# A nanobody interface with a HicA family toxin

A lone phenylalanine, set in a β-strand, stands out among the arginines and aliphatic residues of the site considered here. The site belongs to a HicA family toxin from a type II toxin-antitoxin system of an Anaerolineales bacterium, and the binder is a nanobody of 125 residues.

Target sequence: MTQQEKLRRRLEQTPKTIRFEDIDRLLKAHGFQVRQPRSGSSHHFYKRGRIAVSVPRRRPYVLPIYVKLVLEAIDRAEKEANDD

Starting nanobody: DVQLVESGGGLVNPGGSLRLSCAASGRDSSRYTTGWFRQAPGKEREFVVAISKDGITHDAVSLEGRFTISRDNAKNTVYLQINSLRPEDTAVYYCASVYLVGSGGPFDEELYAYWGQGTLVTVSS

Computed backbone of the complex, before any changes:
Amino acid sequence: MTQQEKLRRRLEQTPKTIRFEDIDRLLKAHGFQVRQPRSGSSHHFYKRGRIAVSVPRRRPYVLPIYVKLVLEAIDRAEKEANDD
Amino acid sequence: DVQLVESGGGLVNPGGSLRLSCAASGRDSSRYTTGWFRQAPGKEREFVVAISKDGITHDAVSLEGRFTISRDNAKNTVYLQINSLRPEDTAVYYCASVYLVGSGGPFDEELYAYWGQGTLVTVSS
Repeated sequence: MTQQEKLRRRLEQTPKTIRFEDIDRLLKAHGFQVRQPRSGSSHHFYKRGRIAVSVPRRRPYVLPIYVKLVLEAIDRAEKEANDD
Repeated sequence: DVQLVESGGGLVNPGGSLRLSCAASGRDSSRYTTGWFRQAPGKEREFVVAISKDGITHDAVSLEGRFTISRDNAKNTVYLQINSLRPEDTAVYYCASVYLVGSGGPFDEELYAYWGQGTLVTVSS
């Protein structure tokens, strides 16, 4: 199992223990490019092709809802890349 | 693939109103975040207003609420209502769209994947 696959599995299985840095690493491994947040925003934007996802930075862990949104964004981006 | 076509630009008097349209083809625009940007002569393109796929709107504070965005899902069209037009509103207006996962603020033009060709609004001095 690759490091990328292990990281994704952690997001799926233990979403309550996922740090922002884990999300950042997984999104980048899937080809997303990060944009720095605007002044006053806690959200970081990640973009790949037609797909963008907004993830707030939170310590120590990201809320599980955003872990699920990140997985959705990755799946959508991979599906659109294959459909093209 | 989504194609966006703006319409409704033209010459208007100060204090007037104008409604711009952004018709989408290809994919259902209600699944996308749609934003309006504008570029005045000699200036950088700037954010005006956006509507997310869940209907939440975001507007630029500096525009004092004069710009209202709405969506007509039956026509696959997004509208920009501009009220109390001023000469400084003269610009080319662009619509743009992106599939934004989550509900963060859609202010950065680099987030957007699809862009229309623009429609010119001229407010007489």

All structures and effects on binding are computational predictions, with none measured. Numbering runs sequentially along each chain and follows no antibody scheme. Every mutation is made in the binder, and each design is built on and compared with the best so far, called the reference. The first reference is the starting nanobody, which the model cannot place on the target with confidence.

## CDR1 and CDR3 at the target surface

Checked in silico, E110R looks like a wash for binding. The new CDR3 arginine hydrogen-bonds to the backbone of target Q36, and its own backbone bonds to target K47. These contacts bring no evident advantage, and the reference stays.

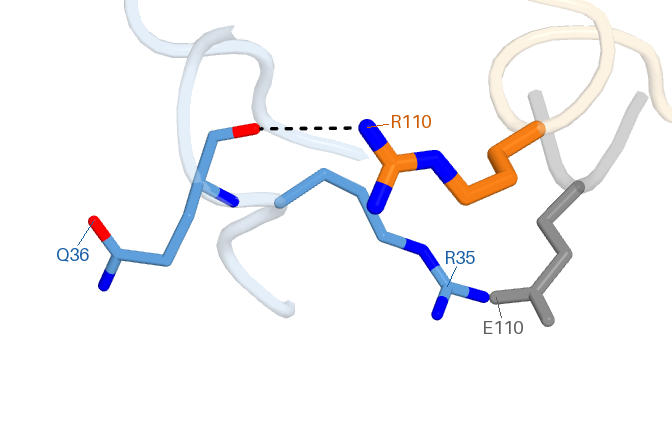
E110R near target R35 and Q36, with the old side chain in gray, the new one in orange and target residues in blue. In every panel, a dashed line is a polar contact in that particular model; the text follows the consensus of the predictions, so the two can differ.

In this model, R27L with Y99F appears to leave the binder far better at binding the target. A defined pose emerges, in which F99 of CDR3 rests against target I51 and R76 and pairs backbone to backbone with target A52. An aromatic ring suits both isoleucine and the aliphatic stem of arginine. L27, in CDR1, makes no lasting contact, though removing a positive charge may help near so basic a target. The two effects cannot be separated, and both mutations enter the reference.

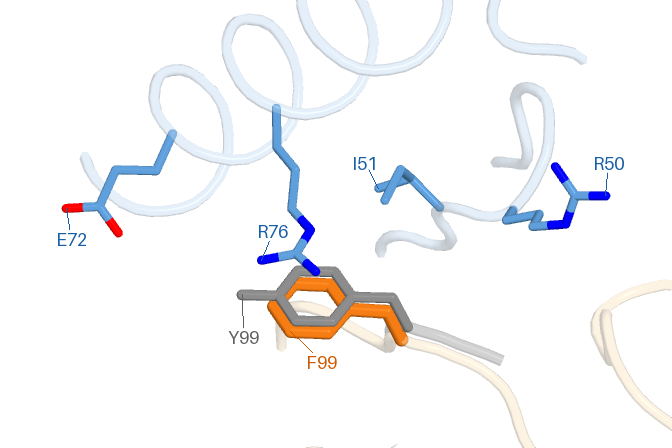
Y99F beside target R50, I51, E72 and R76.

When introduced into this binder, F107H is predicted to impair binding severely. The CDR3 phenylalanine lies against target R38, whereas histidine only grazes it. Binder L111 gains packing on target A52, but L100 leaves target F45 and Y114 loses its hydrogen bond to target R50. The smaller, more polar ring may support this arrangement of the loop less well.

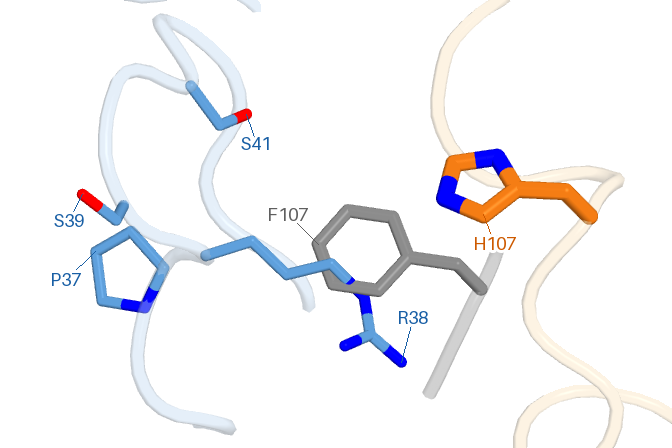
F107H beside target P37, R38, S39 and S41.

Swap in Y32F, F107I and Y114F, and the expected result is a much weaker binder. In the reference, Y32 of CDR1 brushes target R76, F107 packs on target R38, and Y114 both packs on and hydrogen-bonds to target R50. The mutations remove hydroxyls and a ring, and no reliable pose remains to show which loss matters.

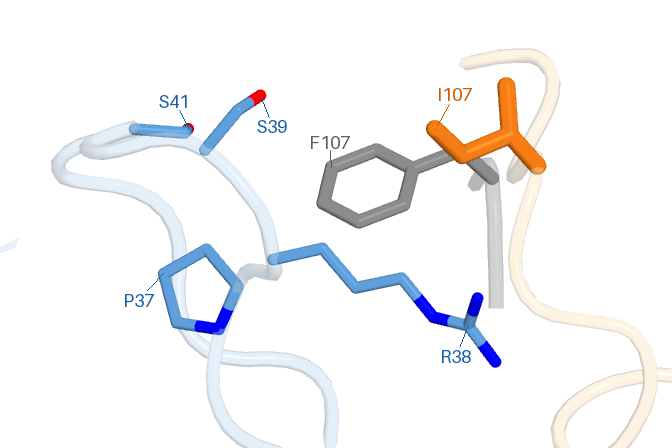
F107I beside target P37, R38, S39 and S41.

## The CDR3 segment along the target strand

Against the target, S30G, F99Y and G104L make for a far worse binder in the prediction, with no settled pose. S30 has no steady contact to lose, and tyrosine keeps the ring that meets target I51 and R76. G104 bonds through its backbone to target S54, where a leucine might crowd the approach, but its share of the loss is unknown.

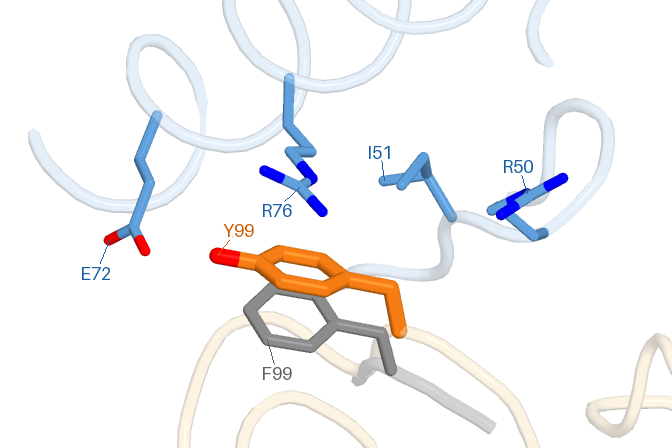
F99Y beside target R50, I51, E72 and R76.

Tested computationally, L100R with Y112E looks like a major downgrade in binding. L100 sits on a hydrophobic patch formed by target F45, A52 and V53, while Y112 only skims target K47. A charged arginine seems poorly suited to that patch, although the model no longer places the binder reliably and either mutation could contribute.

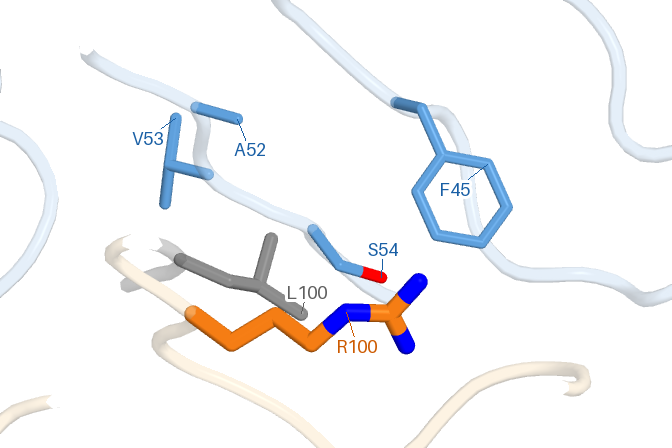
L100R beside target F45, A52, V53 and S54.

Together, F99W, L100T and F107L appear in the model to leave the binder much worse at binding. They enlarge the ring on target I51 and R76, put a short polar residue on the patch around target A52, and take away the ring on target R38. With so much packing altered and the pose unresolved, no single cause stands out.

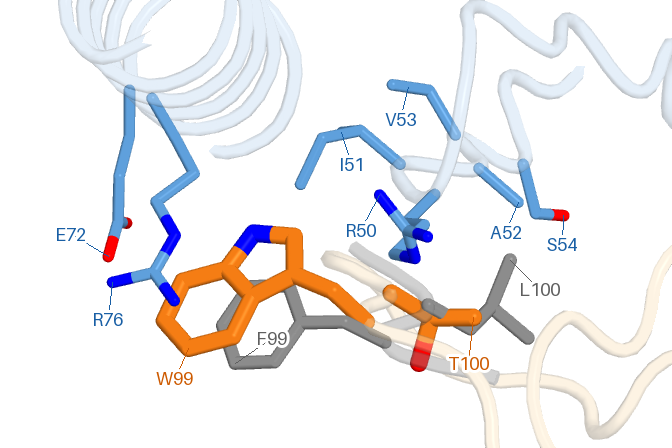
F99W and L100T beside target R50, I51, A52, V53, S54, E72 and R76.

Introducing F99Y and F107W is predicted to impair binding greatly. Both positions remain aromatic, yet the binder loses its defined placement against target I51, R76 and R38. The bulk of tryptophan could be responsible, but this pair does not distinguish it from the added hydroxyl at 99.

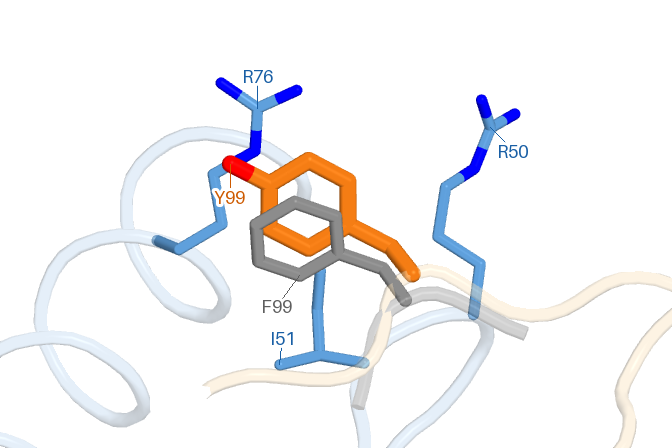
F99Y beside target R50, I51 and R76.

## Around target F45, R38 and S54

Swap in G105K, F107D and D108Q, and the binder is expected to bind much like the reference, which stays. K105 grazes target F45 as glycine does, and D107 keeps little of the ring's contact with target R38. Q108 turns a marginal contact into a hydrogen bond to the backbone of target Q36, while binder Y32 and F99 gain bonds to target R50. These gains may offset the loss of L100 packing on target V53 and of the salt bridge from E110 to target R35. The ring at 107 is thus dispensable in at least one setting.

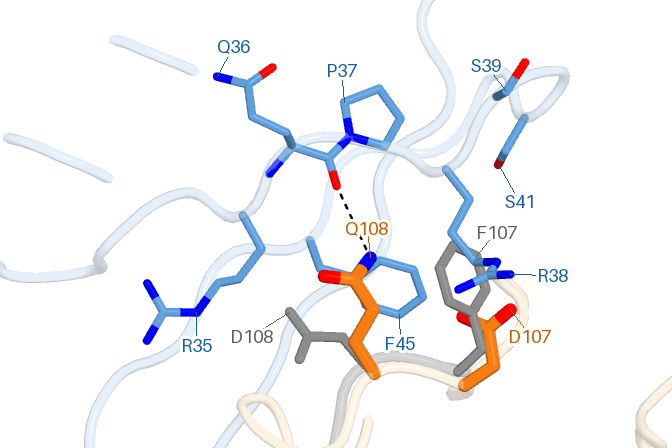
D108Q and F107D beside target R35, Q36, P37, R38, S39, S41 and F45.

G105F and E109T make for an essentially unchanged binder in the calculation, and neither is kept. Despite its size, F105 hardly reaches target F45, and position 109 has no lasting contact before or after. Binder P106 gains packing on target F45 without evident benefit. Both mutated positions seem peripheral in this pose.

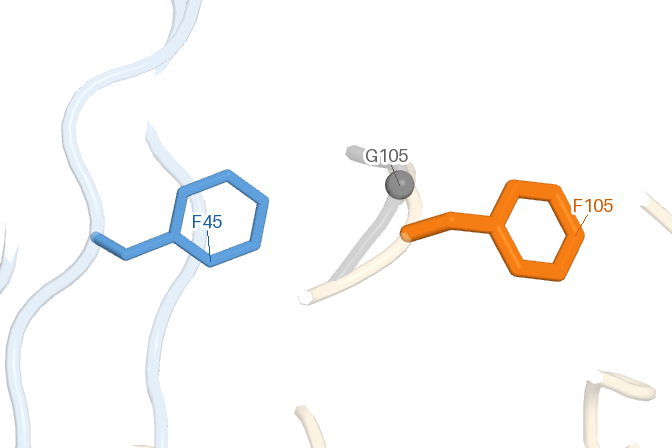
G105F near target F45.

Checked in silico, G102N, P106E and F107S look like a steep downgrade in binding. Where G102 makes only light contact, N102 bonds to the backbone of target S54 and packs on target S54 and L69. Binder Y32 and F99 also gain bonds to target R50. However, positions 106 and 107 disengage, L100 leaves target F45 and V53, and V101 loses its backbone pairing with target S54. The new bonds apparently cannot repay this loosening of CDR3.

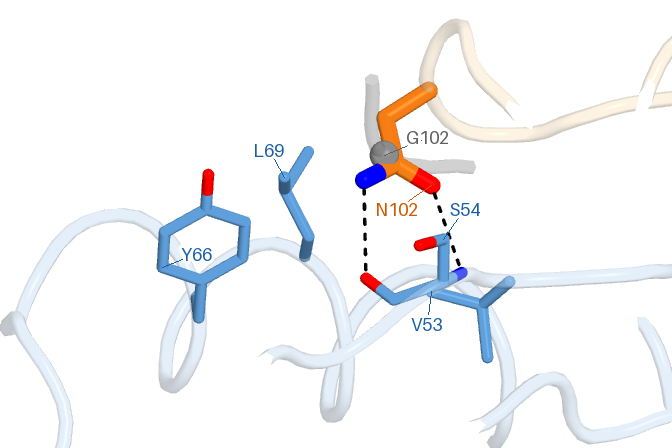
G102N beside target V53, S54, Y66 and L69.

In this model, G104K appears to leave the binder far worse at binding. The pose that holds the G104 backbone against target S54 is no longer found reliably. This mutation stands alone, so it suggests that the loop needs the small size or backbone freedom of glycine, which leucine also lacks.

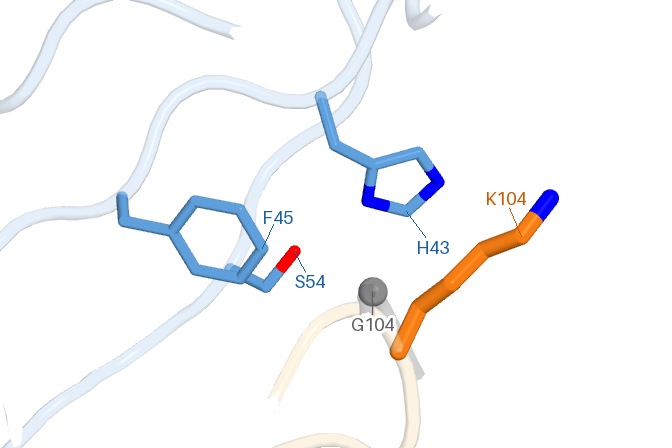
G104K beside target H43, F45 and S54.

## The flanks at target R50, R76 and R35

When introduced together, F99G and E109W are predicted to impair binding. G99 still pairs with the backbone of target A52 and adds target R50, but has no ring to lay on target I51 and R76. W109 finds no steady partner. Binder R31 and Y32 gain contacts with target R76 and R50, respectively, while L100 loses packing and V101 its pairing with target S54. Backbone bonds at 99 seem unable to replace side-chain packing.

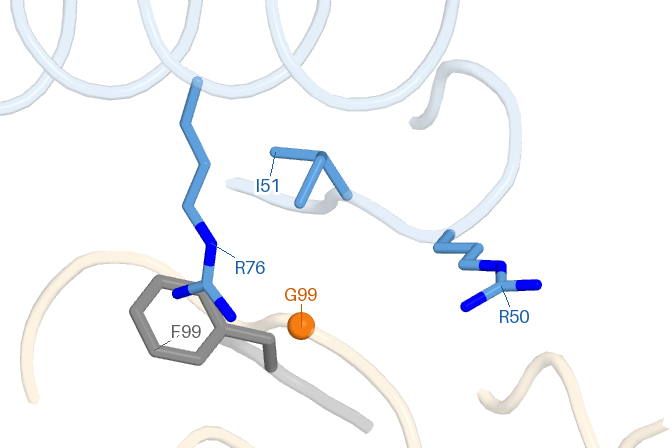
F99G beside target R50, I51 and R76.

Swap in E109K and Y114R, and the modelled binder ends up far weaker, without a dependable pose. E109 has no steady contact, but Y114 packs on and bonds to target R50. Arginine there would face a like charge, and both mutations make the binder more positive, so repulsion is a plausible cause.

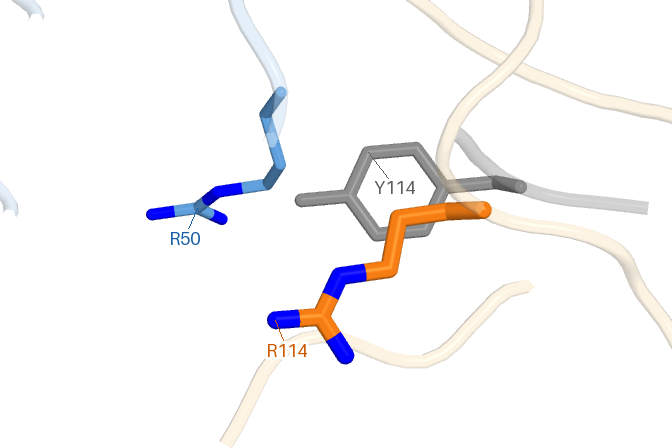
Y114R near target R50.

Against the target, F99Y, D108N and E110R make for a better predicted binder. Y99 keeps the packing on target I51 and R76 and pairs with the backbones of target R50 and A52. N108 replaces a glancing contact with a bond to the backbone of target R35 and packing on target P37. R110 trades the salt bridge with target R35 for packing on it and a bond to the backbone of target Q36. Binder Y32 engages target R50 and S103 bonds to target H43, although L100 leaves target F45 and V53.

A closer fit to the target loop around P37 may explain the gain, but no mutation can take sole credit. All three enter the reference, which shows that tyrosine at 99 is acceptable in suitable company.

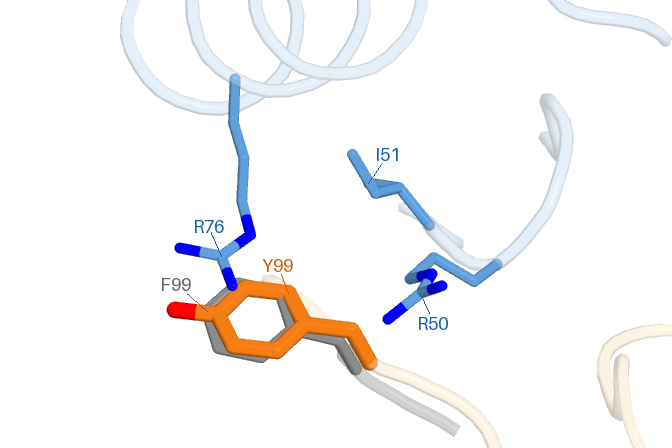
F99Y beside target R50, I51 and R76.

Examined in silico, L100V looks like a large downgrade in binding. Leucine packs on target A52 in the new reference, and with valine the pose becomes uncertain. Both are hydrophobic, so the reach or shape of leucine probably matters, consistent with the losses in the designs carrying arginine or threonine here.

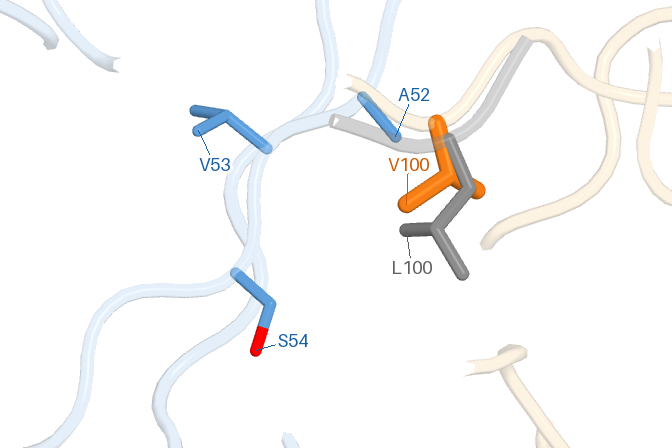
L100V beside target A52, V53 and S54.

In the model, V98M with Y99W appears to leave the binder much worse at binding, and its placement is lost. V98 lightly touches target R50, I51 and A52, next to the backbone pairing and ring packing of Y99. Larger side chains may crowd this stretch, though tryptophan at 99 has not been tested alone.

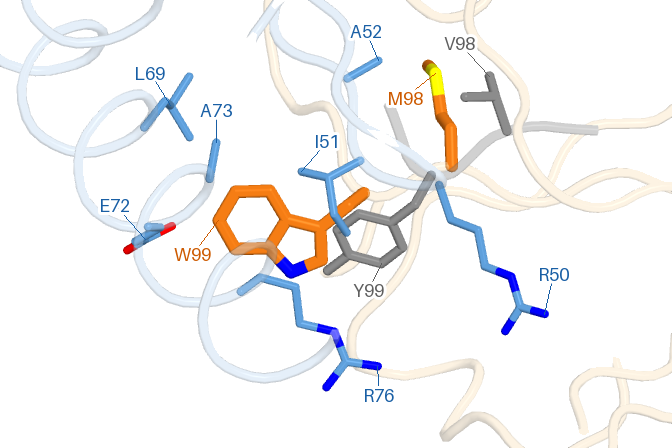
Y99W and V98M beside target R50, I51, A52, L69, E72, A73 and R76.

When introduced into this binder, Y32F is predicted to improve binding, and it is carried forward. The CDR1 ring still packs on target R50 but gives up its hydrogen bond. Binder V101 gains packing on target E72, and the backbone of framework R45 bonds to target R38. Meanwhile V101 and S103 lose bonds to target S54, and S103 to target H43. Removing the hydroxyl may let the binder settle differently, although the contacts alone do not explain the gain.

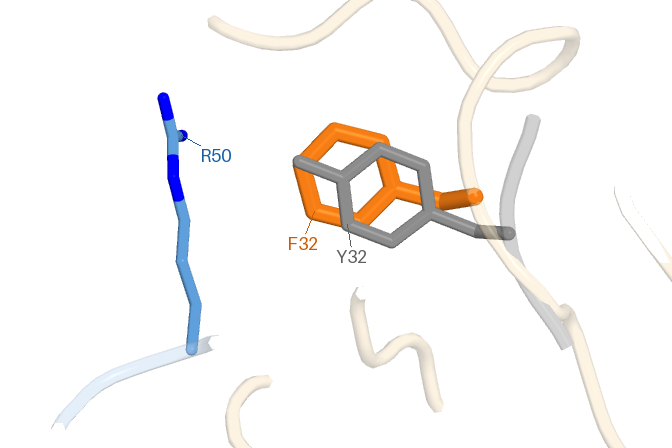
Y32F beside target R50.

Swap in L27R and G104I, and the prediction is a much weaker binder with no secure pose. L27 grazes target R50, so arginine restores a positive charge near another. G104 brushes target F45 and S54, and isoleucine adds bulk where lysine alone is already poorly tolerated. Either could account for the loss.

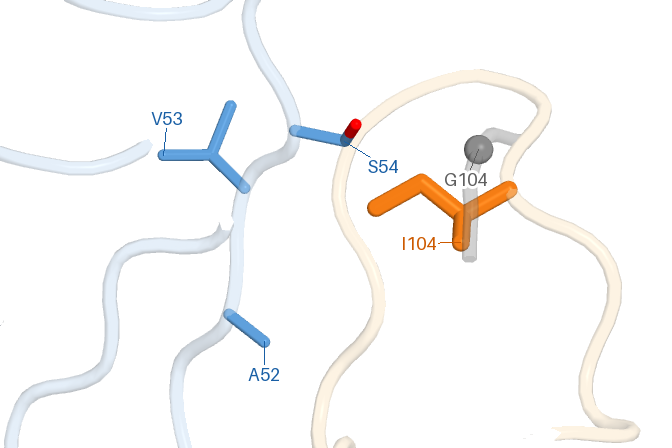
G104I beside target A52, V53 and S54.

## What the target asks of a binder

The best design carries R27L, Y32F, D108N and E110R, with position 99 back at its original tyrosine. It has a confidently modelled interface and is predicted to bind far better than the start.

Final nanobody: DVQLVESGGGLVNPGGSLRLSCAASGLDSSRFTTGWFRQAPGKEREFVVAISKDGITHDAVSLEGRFTISRDNAKNTVYLQINSLRPEDTAVYYCASVYLVGSGGPFNERLYAYWGQGTLVTVSS

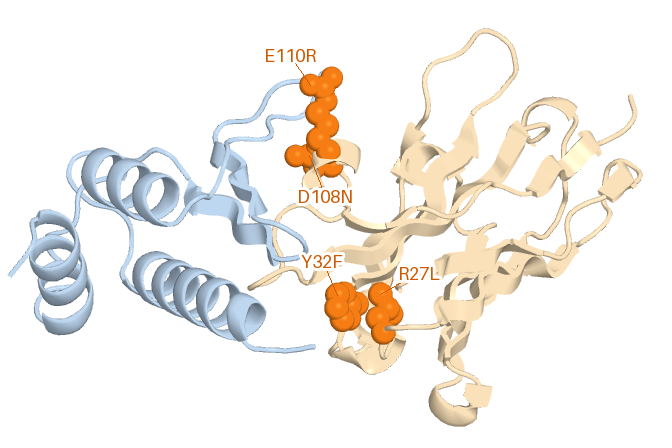
The final complex, with the target in pale blue, the binder in pale orange and side chains that differ from the start as orange spheres.

The predictions favor a CDR3 that pairs with the target backbone at R50 and A52 and covers the neighboring hydrophobic surface. Binder position 99 suits tyrosine or phenylalanine against target I51 and R76, and position 100 suits leucine on target A52. Binder V101 packs on target V53, L69, E72 and A73, while F107 and L111 cover target F45. Position 104 is best left as glycine.

On one flank, target R50 is met by the rings of binder F32 and Y114, with phenylalanine preferred at 32. On the other, binder N108 and R110, favored only as part of a group, fit against target R35 and P37. Binder E44 and E109 form salt bridges with target R38.

The clearest mutations to avoid are valine at 100, lysine at 104 and histidine at 107, each predicted to be very costly alone. Tryptophan or glycine at 99 and arginine at 27 or 114 are also disfavored, on weaker evidence from combined mutations.